# Editing a minibinder against a PilZ protein

The starting design is a 70-residue helical minibinder set against the type IV pilus assembly protein PilZ from Geobacteraceae.

Target sequence: MNITDLYSTRIQKNFDEDQAEILAVLQANLKKPLKLINYYKGIPLSYPATIASISKGIVDLDVHEVQAFTIEQTHSTFIRSPLFKHALFAQAQYVNVSKRAAAFVQFSYVEIMAEHRSFVRVAVDSQEPVSIESPLGTIEGQLYDISLSGLNILIDYTCPLEPGAETTVQFVLRSPETAQAINARLPAILIGIAGDVPPYSYRFAISPEKQLESQISQYIFQRQVAIIRGVKEVIS

Starting design: MSLIEQALEVLEKLLDGDSSSDTDEDKKLYKELFSIIKKIKDQYTKEEVEDIVEDAGEGLIFRSLVKEFF

Modelled complex:
């Protein structure tokens, strides 16, 4: 299950035939570079990669060190190339950051849904408690990610909220960059629920007023910088 | 140097900074970058920025950072 709704599968014939077609196209075009795409804490990271070899359904790529780090975290990658009408998704069988290498299996066609978002979503710096107020009572959760139009709140139990529910959410955003907390209280509409086991993902739509919108925008901007700095520090 | 090139240069400096520090230099760079992005918003459409800025590497990071301004 994709808790962040990053992609949807685009089966053309069936998994086996689609994978065979993908591998055949890659085998015929070994010199063509590929673009890898990963979402790390909500941030899209994309660098070119080149095919080192293909054998028995395993595609070995030479990859950028940032990309290798993100693959180590996600165990998968998206791939774009002019050779294909759709984006590809593959599972990482192996990755080595210092060698700038990764091997991929289980190729499928996908649509990267995250590319269609109007607003960037960032994983928050620390798990912040969220209070969700409704006519049925108050529900407690943890803020997982935020954008200017939405929240992903993790809730450890099932609750009576249904999609379309009108709530008020309250939370605090803390940023090491500003040393100040953003106190937020605003209307939120439940859009959907995901997950088969706790914690469950509750996605809310928000439309913050101008002052709060500005504060959230600044938090998101600085959060993105902090995430990238963290990657660079680990790799160096 | 164009506004977009100026923004990318400031972004590179900001991304190379130490994540454990909240320095006066960081605050200066944030302020400078915001200022340039506001000028970019006034002079370019989202499509024009996307035509100029590479959809990979530092360019993609820039596009992600400025997405909410367009």
């Amino acid at each position: 299950m994709n808790i962040t709704d990053l992609y949807s599968t685009r089966i053309q014939k069936n998994f086996d035939e689609d994978q065979a077609e993908i591998l055949a196209v890659l085998q015929a075009n070994l010199k063509k570079p590929l673009k890898l795409i990963n979402y790390y804490k909500g941030i899209p990271l994309s660098y070119p990669a080149t095919i080192a070899s293909i054998s028995k359904g395993i595609v070995d790529l030479d990859v950028h060190e940032v990309q290798a780090f993100t693959i180590e975290q996600t165990h998968s990658t998206f791939i774009r190339s002019p050779l294909f009408k759709h984006a590809l998704f593959a599972q990482a069988q192996y990755v080595n950051v210092s060698k700038r290498a990764a091997a991929f299996v289980q190729f499928s066609y996908v649509e990267i849904m995250a590319e269609h978002r109007s607003f960037v979503r960032v994983a928050v710096d620390s798990q912040e408690p969220v209070s969700i107020e409704s006519p049925l009572g108050t529900i407690e959760g943890q803020l997982y990610d935020i954008s200017l139009s939405g929240l992903n709140i993790l809730i450890d139990y099932t609750c009576p909220l249904e999609p379309g529910a009108e709530t008020t959410v309250q939370f605090v955003l803390r940023s090491p960059e500003t040393a100040q907390a953003i106190n937020a209280r605003l209307p939120a509409i439940l859009i959907g629920i995901a997950g088969d086991v706790p914690p469950y993902s509750y996605r809310f739509a928000i439309s913050p007023e101008k002052q709060l919108e500005s504060q959230i925008s600044q938090y998101i901007f600085q959060r993105q910088v902090a995430i990238i700095r963290g990657v660079k520090e680990v790799i160096s | 140097m164009s506004l977009i090139e100026q923004a990318l240069e400031v972004l590179e400096k900001l991304l190379d900074g130490d994540s454990s520090s909240d320095t006066d230099e960081d605050k200066k760079l944030y302020k400078e970058l915001f200022s340039i992005i506001k000028k970019i918003k006034d002079q370019y459409t989202k499509e024009e920025v996307e035509d100029i800025v590479e959809d990979a590497g530092e360019g993609l990071i820039f596009r992600s950072l400025v997405k909410e301004f367009f």

Its helices gather around the target helix bearing Phe221, Val225 and Ile228, while a binder loop meets a target strand at Ser46. All structures and outcomes here are computed, and only experiments could confirm them.

## D16G, Y30F and A56R

Binder Asp16 pairs with target Lys232, Tyr30 rests on target Phe221, Gln222 and Val225, and Ala56 grazes target Ser46. What follows from editing all three?

The design underperforms the start in silico. Phe30 adds target Thr178 and Arg56 makes little contact. Losing the Lys232 salt bridge may contribute.

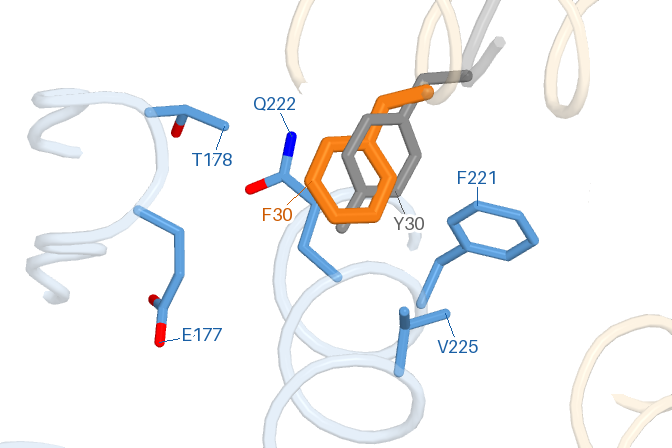
Y30F, with the old side chain gray, the new one orange, and target residues including Thr178, Phe221 and Val225 blue. Dashes in these pictures mark polar contacts in a single prediction; the text counts only contacts that most of the models share.

## Y30W

Does a larger ring suit the place where binder Tyr30 meets target Phe221, Gln222 and Val225?

By the model, binding becomes far less likely. Trp30 keeps only Gln222, suggesting that it cannot settle against the hydrophobic patch.

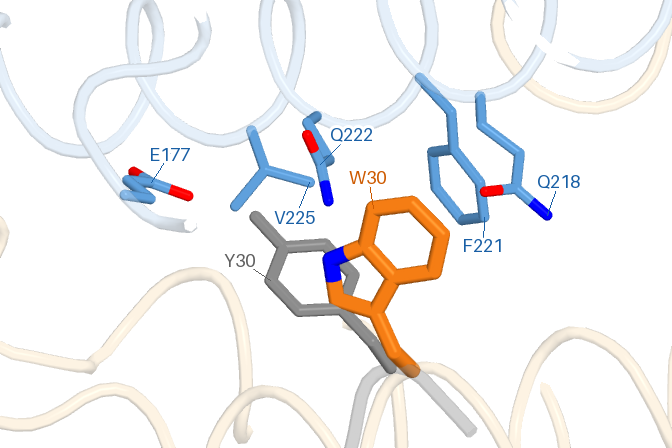
Y30W beside target Phe221, Gln222 and Val225.

## A56D

Binder Ala56 only brushes target Ser46. What does a negative charge do here?

It far outperforms the start in silico, and this becomes the working design. Asp56 lies against Ser46 and forms a salt bridge with target Lys35, probably securing the loop to the strand.

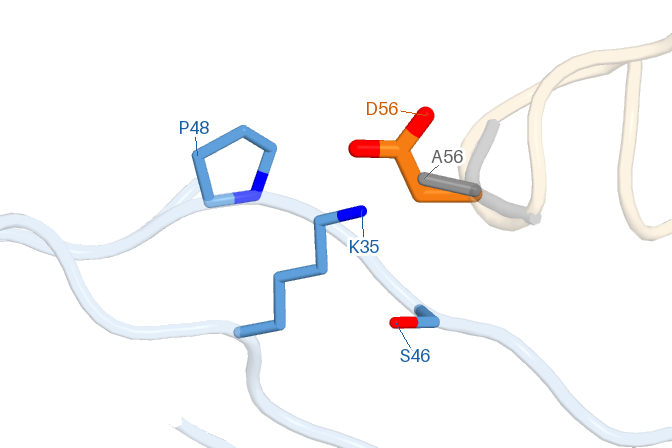
A56D with target Lys35, Ser46 and Pro48.

## F34Y

Binder Phe34 leans on target Phe221. Does adding a hydroxyl matter?

The prediction hardly moves, and the edit is not kept. Tyr34 still meets Phe221, as its similar ring would suggest.

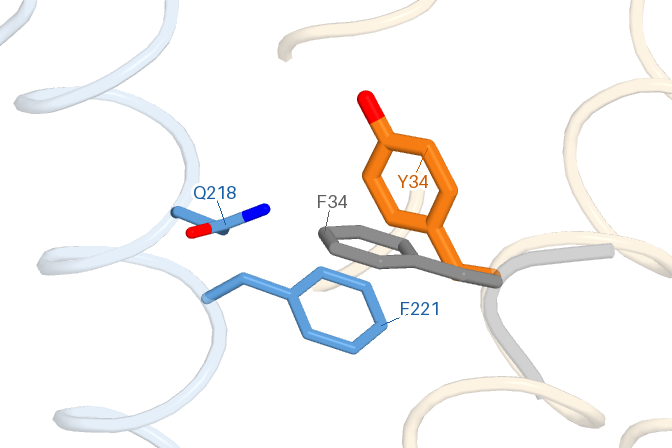
F34Y near target Gln218 and Phe221.

## G17W, L65V and K67S

Binder Gly17 skims target Arg229 and Glu233, and Leu65 contacts target Phe221 and Gln224. Binder Lys67 hydrogen-bonds to the target's Arg117 backbone and touches Ser118 and Val120. How does enlarging the first and shortening the others fare?

The result underperforms the working design in silico. Trp17 presses on both neighbours and Val65 keeps its partners, but Ser67 scarcely reaches the target loop, a plausible cost.

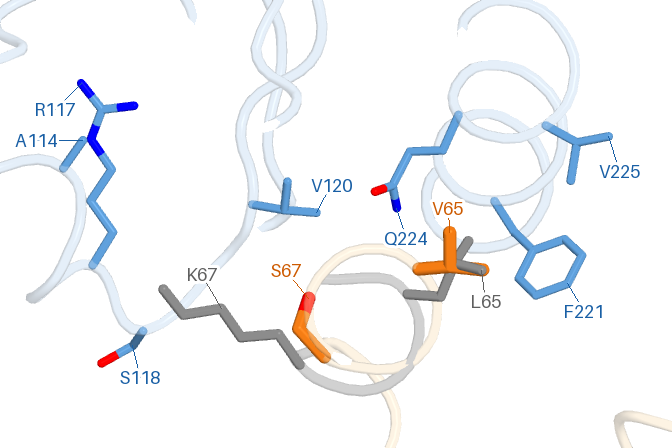
L65V and K67S with target Arg117, Ser118, Val120, Phe221 and Gln224.

## L15M, D22P and L65E

Binder Leu15 touches target Val225 and Ile228, Asp22 now lacks a steady partner, and Leu65 meets target Phe221 and Gln224. What if they become methionine, proline and glutamate?

The model finds binding far less likely. Pro22 reaches target Pro176 and Glu177, but Met15 loses Val225, Glu65 hardly engages, and binder Asp56 and Gly57 lose their strand contacts. Putting a charge in a hydrophobic site may be responsible.

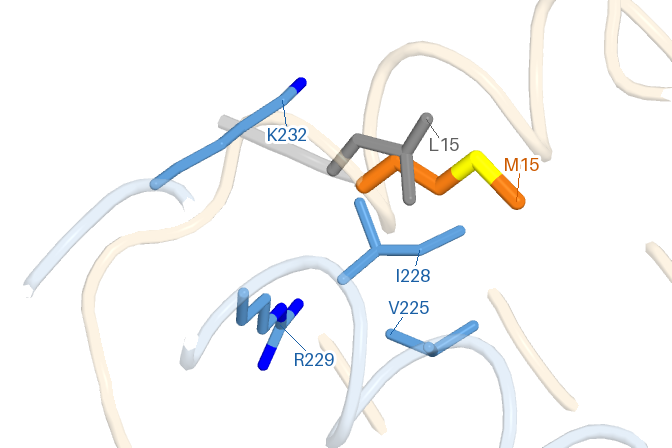
L15M beside target Val225 and Ile228.

## D56S

Can serine stand in for binder Asp56, which contacts target Lys35 and Ser46?

This design underperforms in silico. Ser56 keeps the Ser46 contact without the salt bridge, which points to charge as aspartate's advantage.

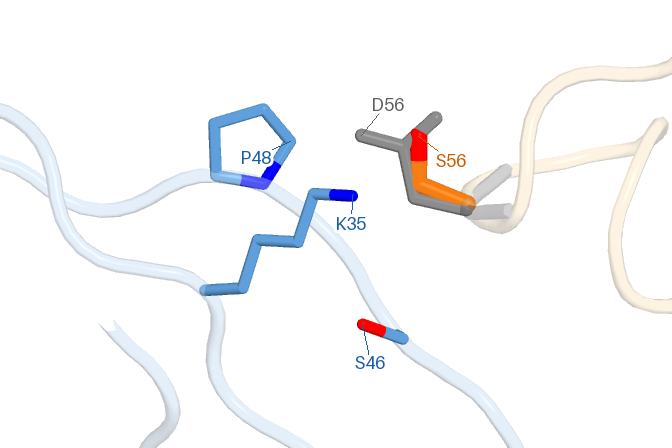
D56S with target Lys35, Ser46 and Pro48.

## L14P, D56N and K67A

Binder Leu14 touches target Val225 and bonds through its backbone to Arg229. Binder Asp56 pairs with target Lys35, and Lys67 reaches the target's Arg117 loop. What happens when all three change?

Binding is far less likely by the model, which cannot place the binder reliably, so new contacts are unknown. Proline may disrupt the first helix, while the other edits remove interacting charged groups.

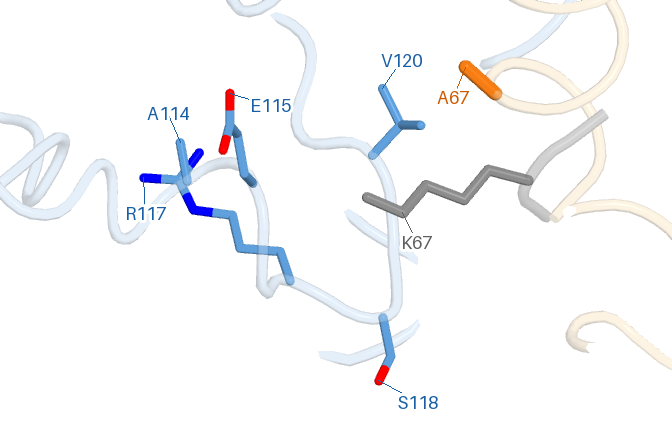
K67A, overlaid on the earlier design's pose, near target Arg117, Ser118 and Val120.

## D18S

Binder Asp18 sits near target Glu233, another negative charge. Does a neutral residue make a difference?

The two designs perform about equally in silico, so Asp18 stays. Ser18 removes the like-charge pairing and makes a backbone hydrogen bond to target Arg229; the contacts do not explain the unchanged result.

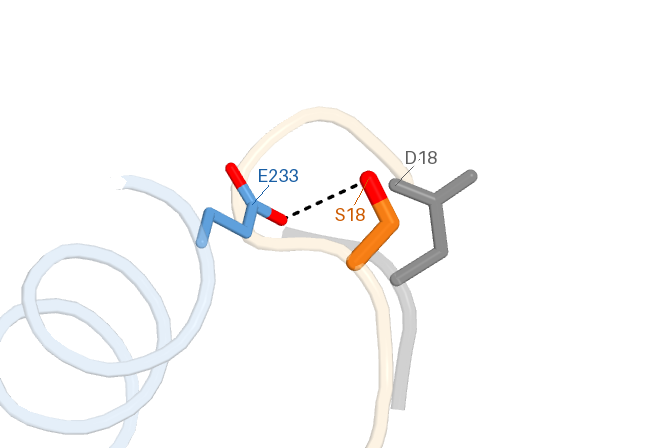
D18S near target Glu233.

## S19T

Binder Ser19 bonds through its backbone to target Glu233. What does an extra methyl group bring?

Predicted binding stays about level, and Ser19 remains. Thr19 adds a hydrogen bond to Glu233 and packing against it and target Arg229, but this loop may contribute little.

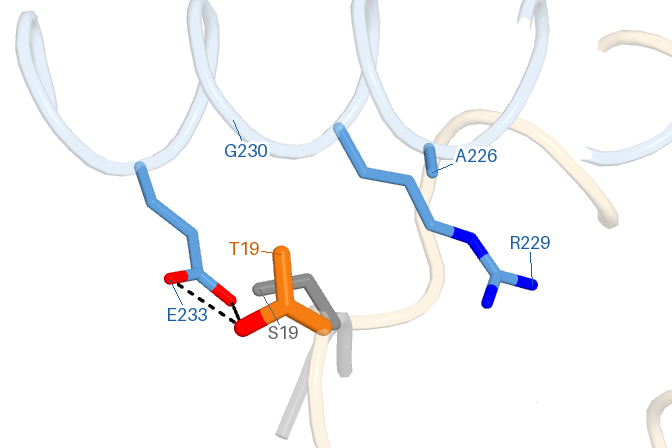
S19T with target Arg229 and Glu233.

## I61F

Binder Ile61 sits between target Leu45 and Ile228. How does an aromatic ring fare there?

It underperforms by a wide margin in silico. Phe61 trades Leu45 for target Ile43, Gln224 and Val225, and binder Asp56 loses its salt bridge. The bulk probably displaces the neighbouring loop.

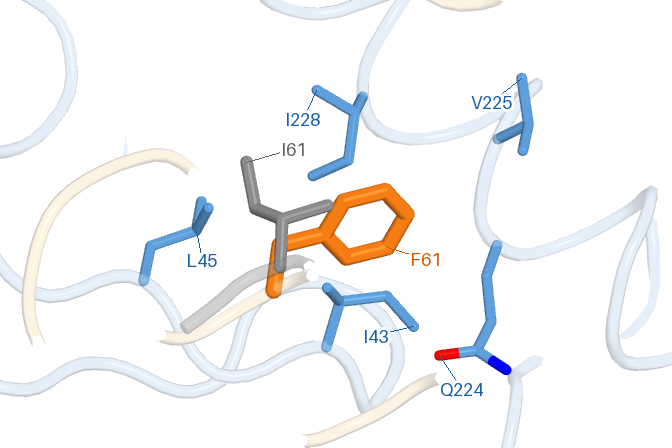
I61F among target Ile43, Leu45, Gln224, Val225 and Ile228.

## L15V, D56E and L65F

Binder Leu15 meets target Val225 and Ile228, Asp56 pairs with target Lys35, and Leu65 touches target Phe221 and Gln224. What if each changes size but keeps its character?

The design is far less likely to bind, by the model. Phe65 gains Val225, Val15 loses it, and Glu56 touches target Lys35 and Pro48 without a salt bridge. Reach seems to matter alongside chemistry.

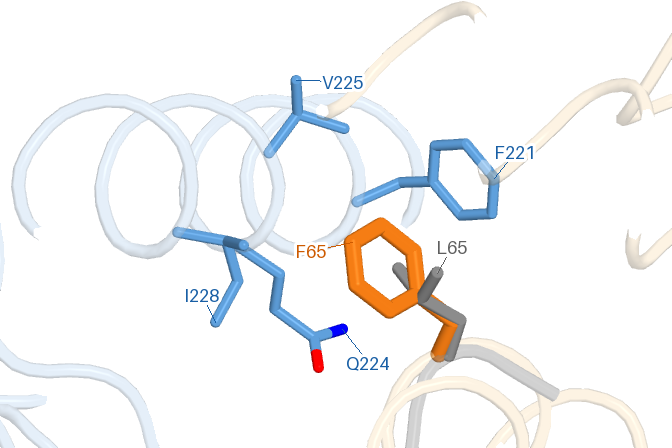
L65F beside target Phe221, Gln224 and Val225.

## Y30F, F34Y and S64N

Binder Tyr30 and Phe34 share target Phe221, while Ser64 hydrogen-bonds to target Gln224. What comes of swapping the rings and introducing an amide?

The combination outperforms the working design in silico and replaces it. Both rings keep their partners, and Asn64 adds target Pro44 while retaining Gln224. That packing may help, but no edit can be credited alone.

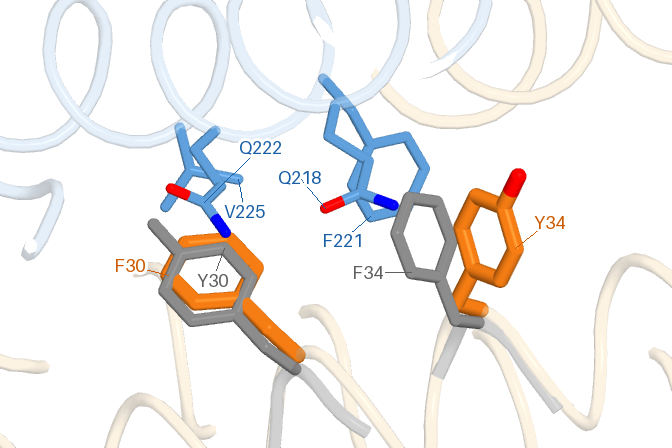
Y30F and F34Y with target Gln218, Phe221, Gln222 and Val225.

## L14F, D18N and E58I

Binder Leu14 bonds through its backbone to target Arg229, Asp18 neighbours target Glu233, and Glu58 now pairs with target Lys232. What do a larger side chain and two fewer charges do?

Modelled binding becomes far less likely. Phe14 spreads over target Val225, Ile228 and Arg229, while Asn18 and Ile58 make little contact. Lys232 loses its salt bridges to binder positions 16 and 58, possibly outweighing the new packing.

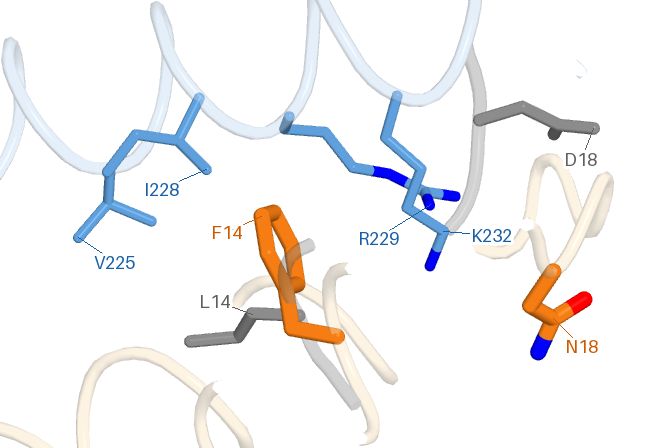
L14F and D18N, with the old binder overlaid on the new pose, near target Val225, Ile228, Arg229 and Lys232.

## G17N, G57Q and I61M

Binder Gly17 grazes target Arg229, Gly57 bonds backbone to backbone with target Ser46, and Ile61 bridges target Leu45 and Ile228. How do longer residues fare?

Together they underperform in silico. Asn17 bonds to Arg229 and Gln57 to the target backbone at Pro44 and Ser46, but Met61 leaves Leu45 and binder Asp56 loses its salt bridge. The loop may be pushed out of position.

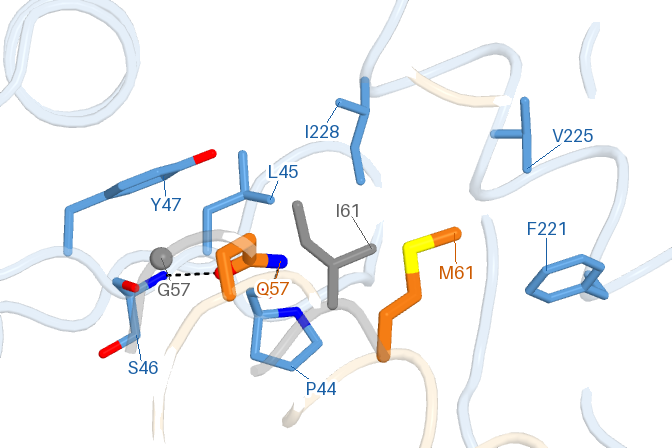
G57Q and I61M with target Pro44, Leu45, Ser46 and Ile228.

## T23I

Binder Thr23, in the second helix, has no steady target partner. Does isoleucine change anything?

The design is more likely to bind, by the model, and the edit is carried forward. Ile23 lies along target Glu177, Thr178 and Ala179, and binder Lys27 and Phe30 also reach Thr178. The larger nonpolar side chain apparently extends the interface.

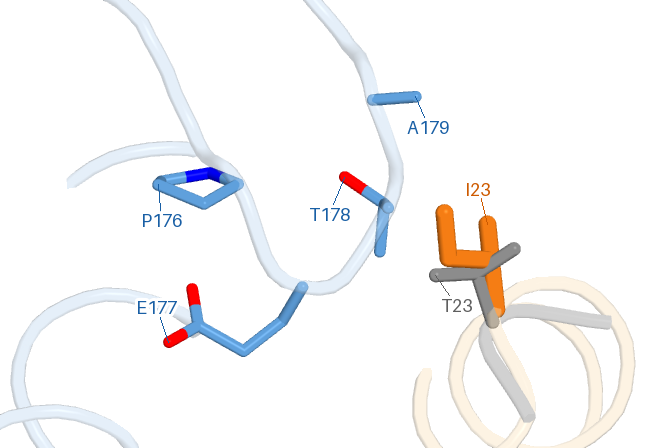
T23I beside target Glu177, Thr178 and Ala179.

## D26N

Binder Asp26 forms a salt bridge with target Arg229. What if the acid becomes an amide?

The result is much the same in silico, and Asp26 stays. Asn26 hydrogen-bonds to Arg229 and the target's Glu177 backbone, perhaps compensating for the lost charge.

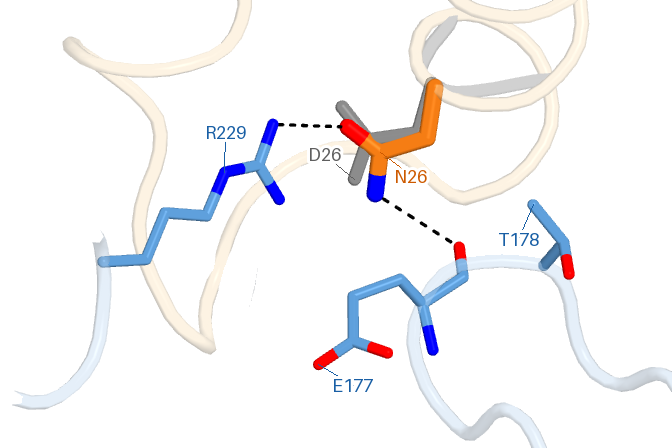
D26N with target Glu177, Thr178 and Arg229.

## The design with T23I, Y30F, F34Y, A56D and S64N

The best design carries these five edits, far outperforms the start in silico, and has a confidently predicted interface.

Final sequence: MSLIEQALEVLEKLLDGDSSSDIDEDKKLFKELYSIIKKIKDQYTKEEVEDIVEDDGEGLIFRNLVKEFF

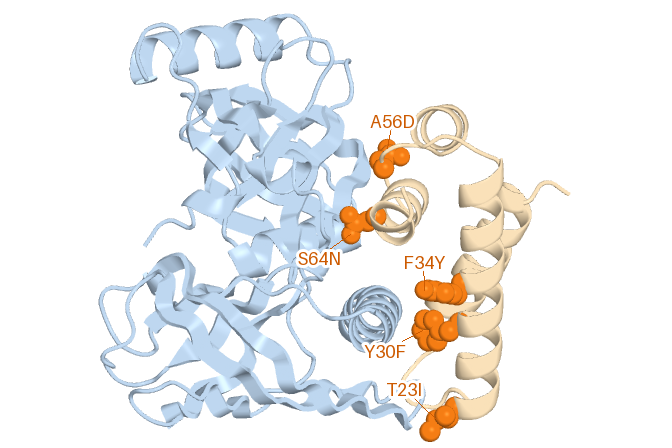
The final complex, with the target pale blue, the binder pale orange, and side chains that differ from the start as orange spheres.

The predictions favor a largely hydrophobic cluster around target Phe221, made of binder Phe30, Leu33, Tyr34, Ile37, Leu65 and Phe69. Aliphatic binder residues extend it: Leu15 onto target Val225 and Ile228, Leu60 and Ile61 onto target Leu45, and Ile23 onto target Thr178.

Around that core, they favor aspartate at binder position 56 facing target Lys35, glycine at 57 against the strand, and a hydrogen-bonding side chain at 64 for target Gln224. The long side chains of binder Lys67 and Glu68 reach the target loop from Arg117 to Val120.

They disfavor tryptophan at binder position 30, phenylalanine at 61 and loss of the Asp56 salt bridge. Proline at 14, a charge at 65 and a short residue at 67 also look risky, though each appears only alongside other edits.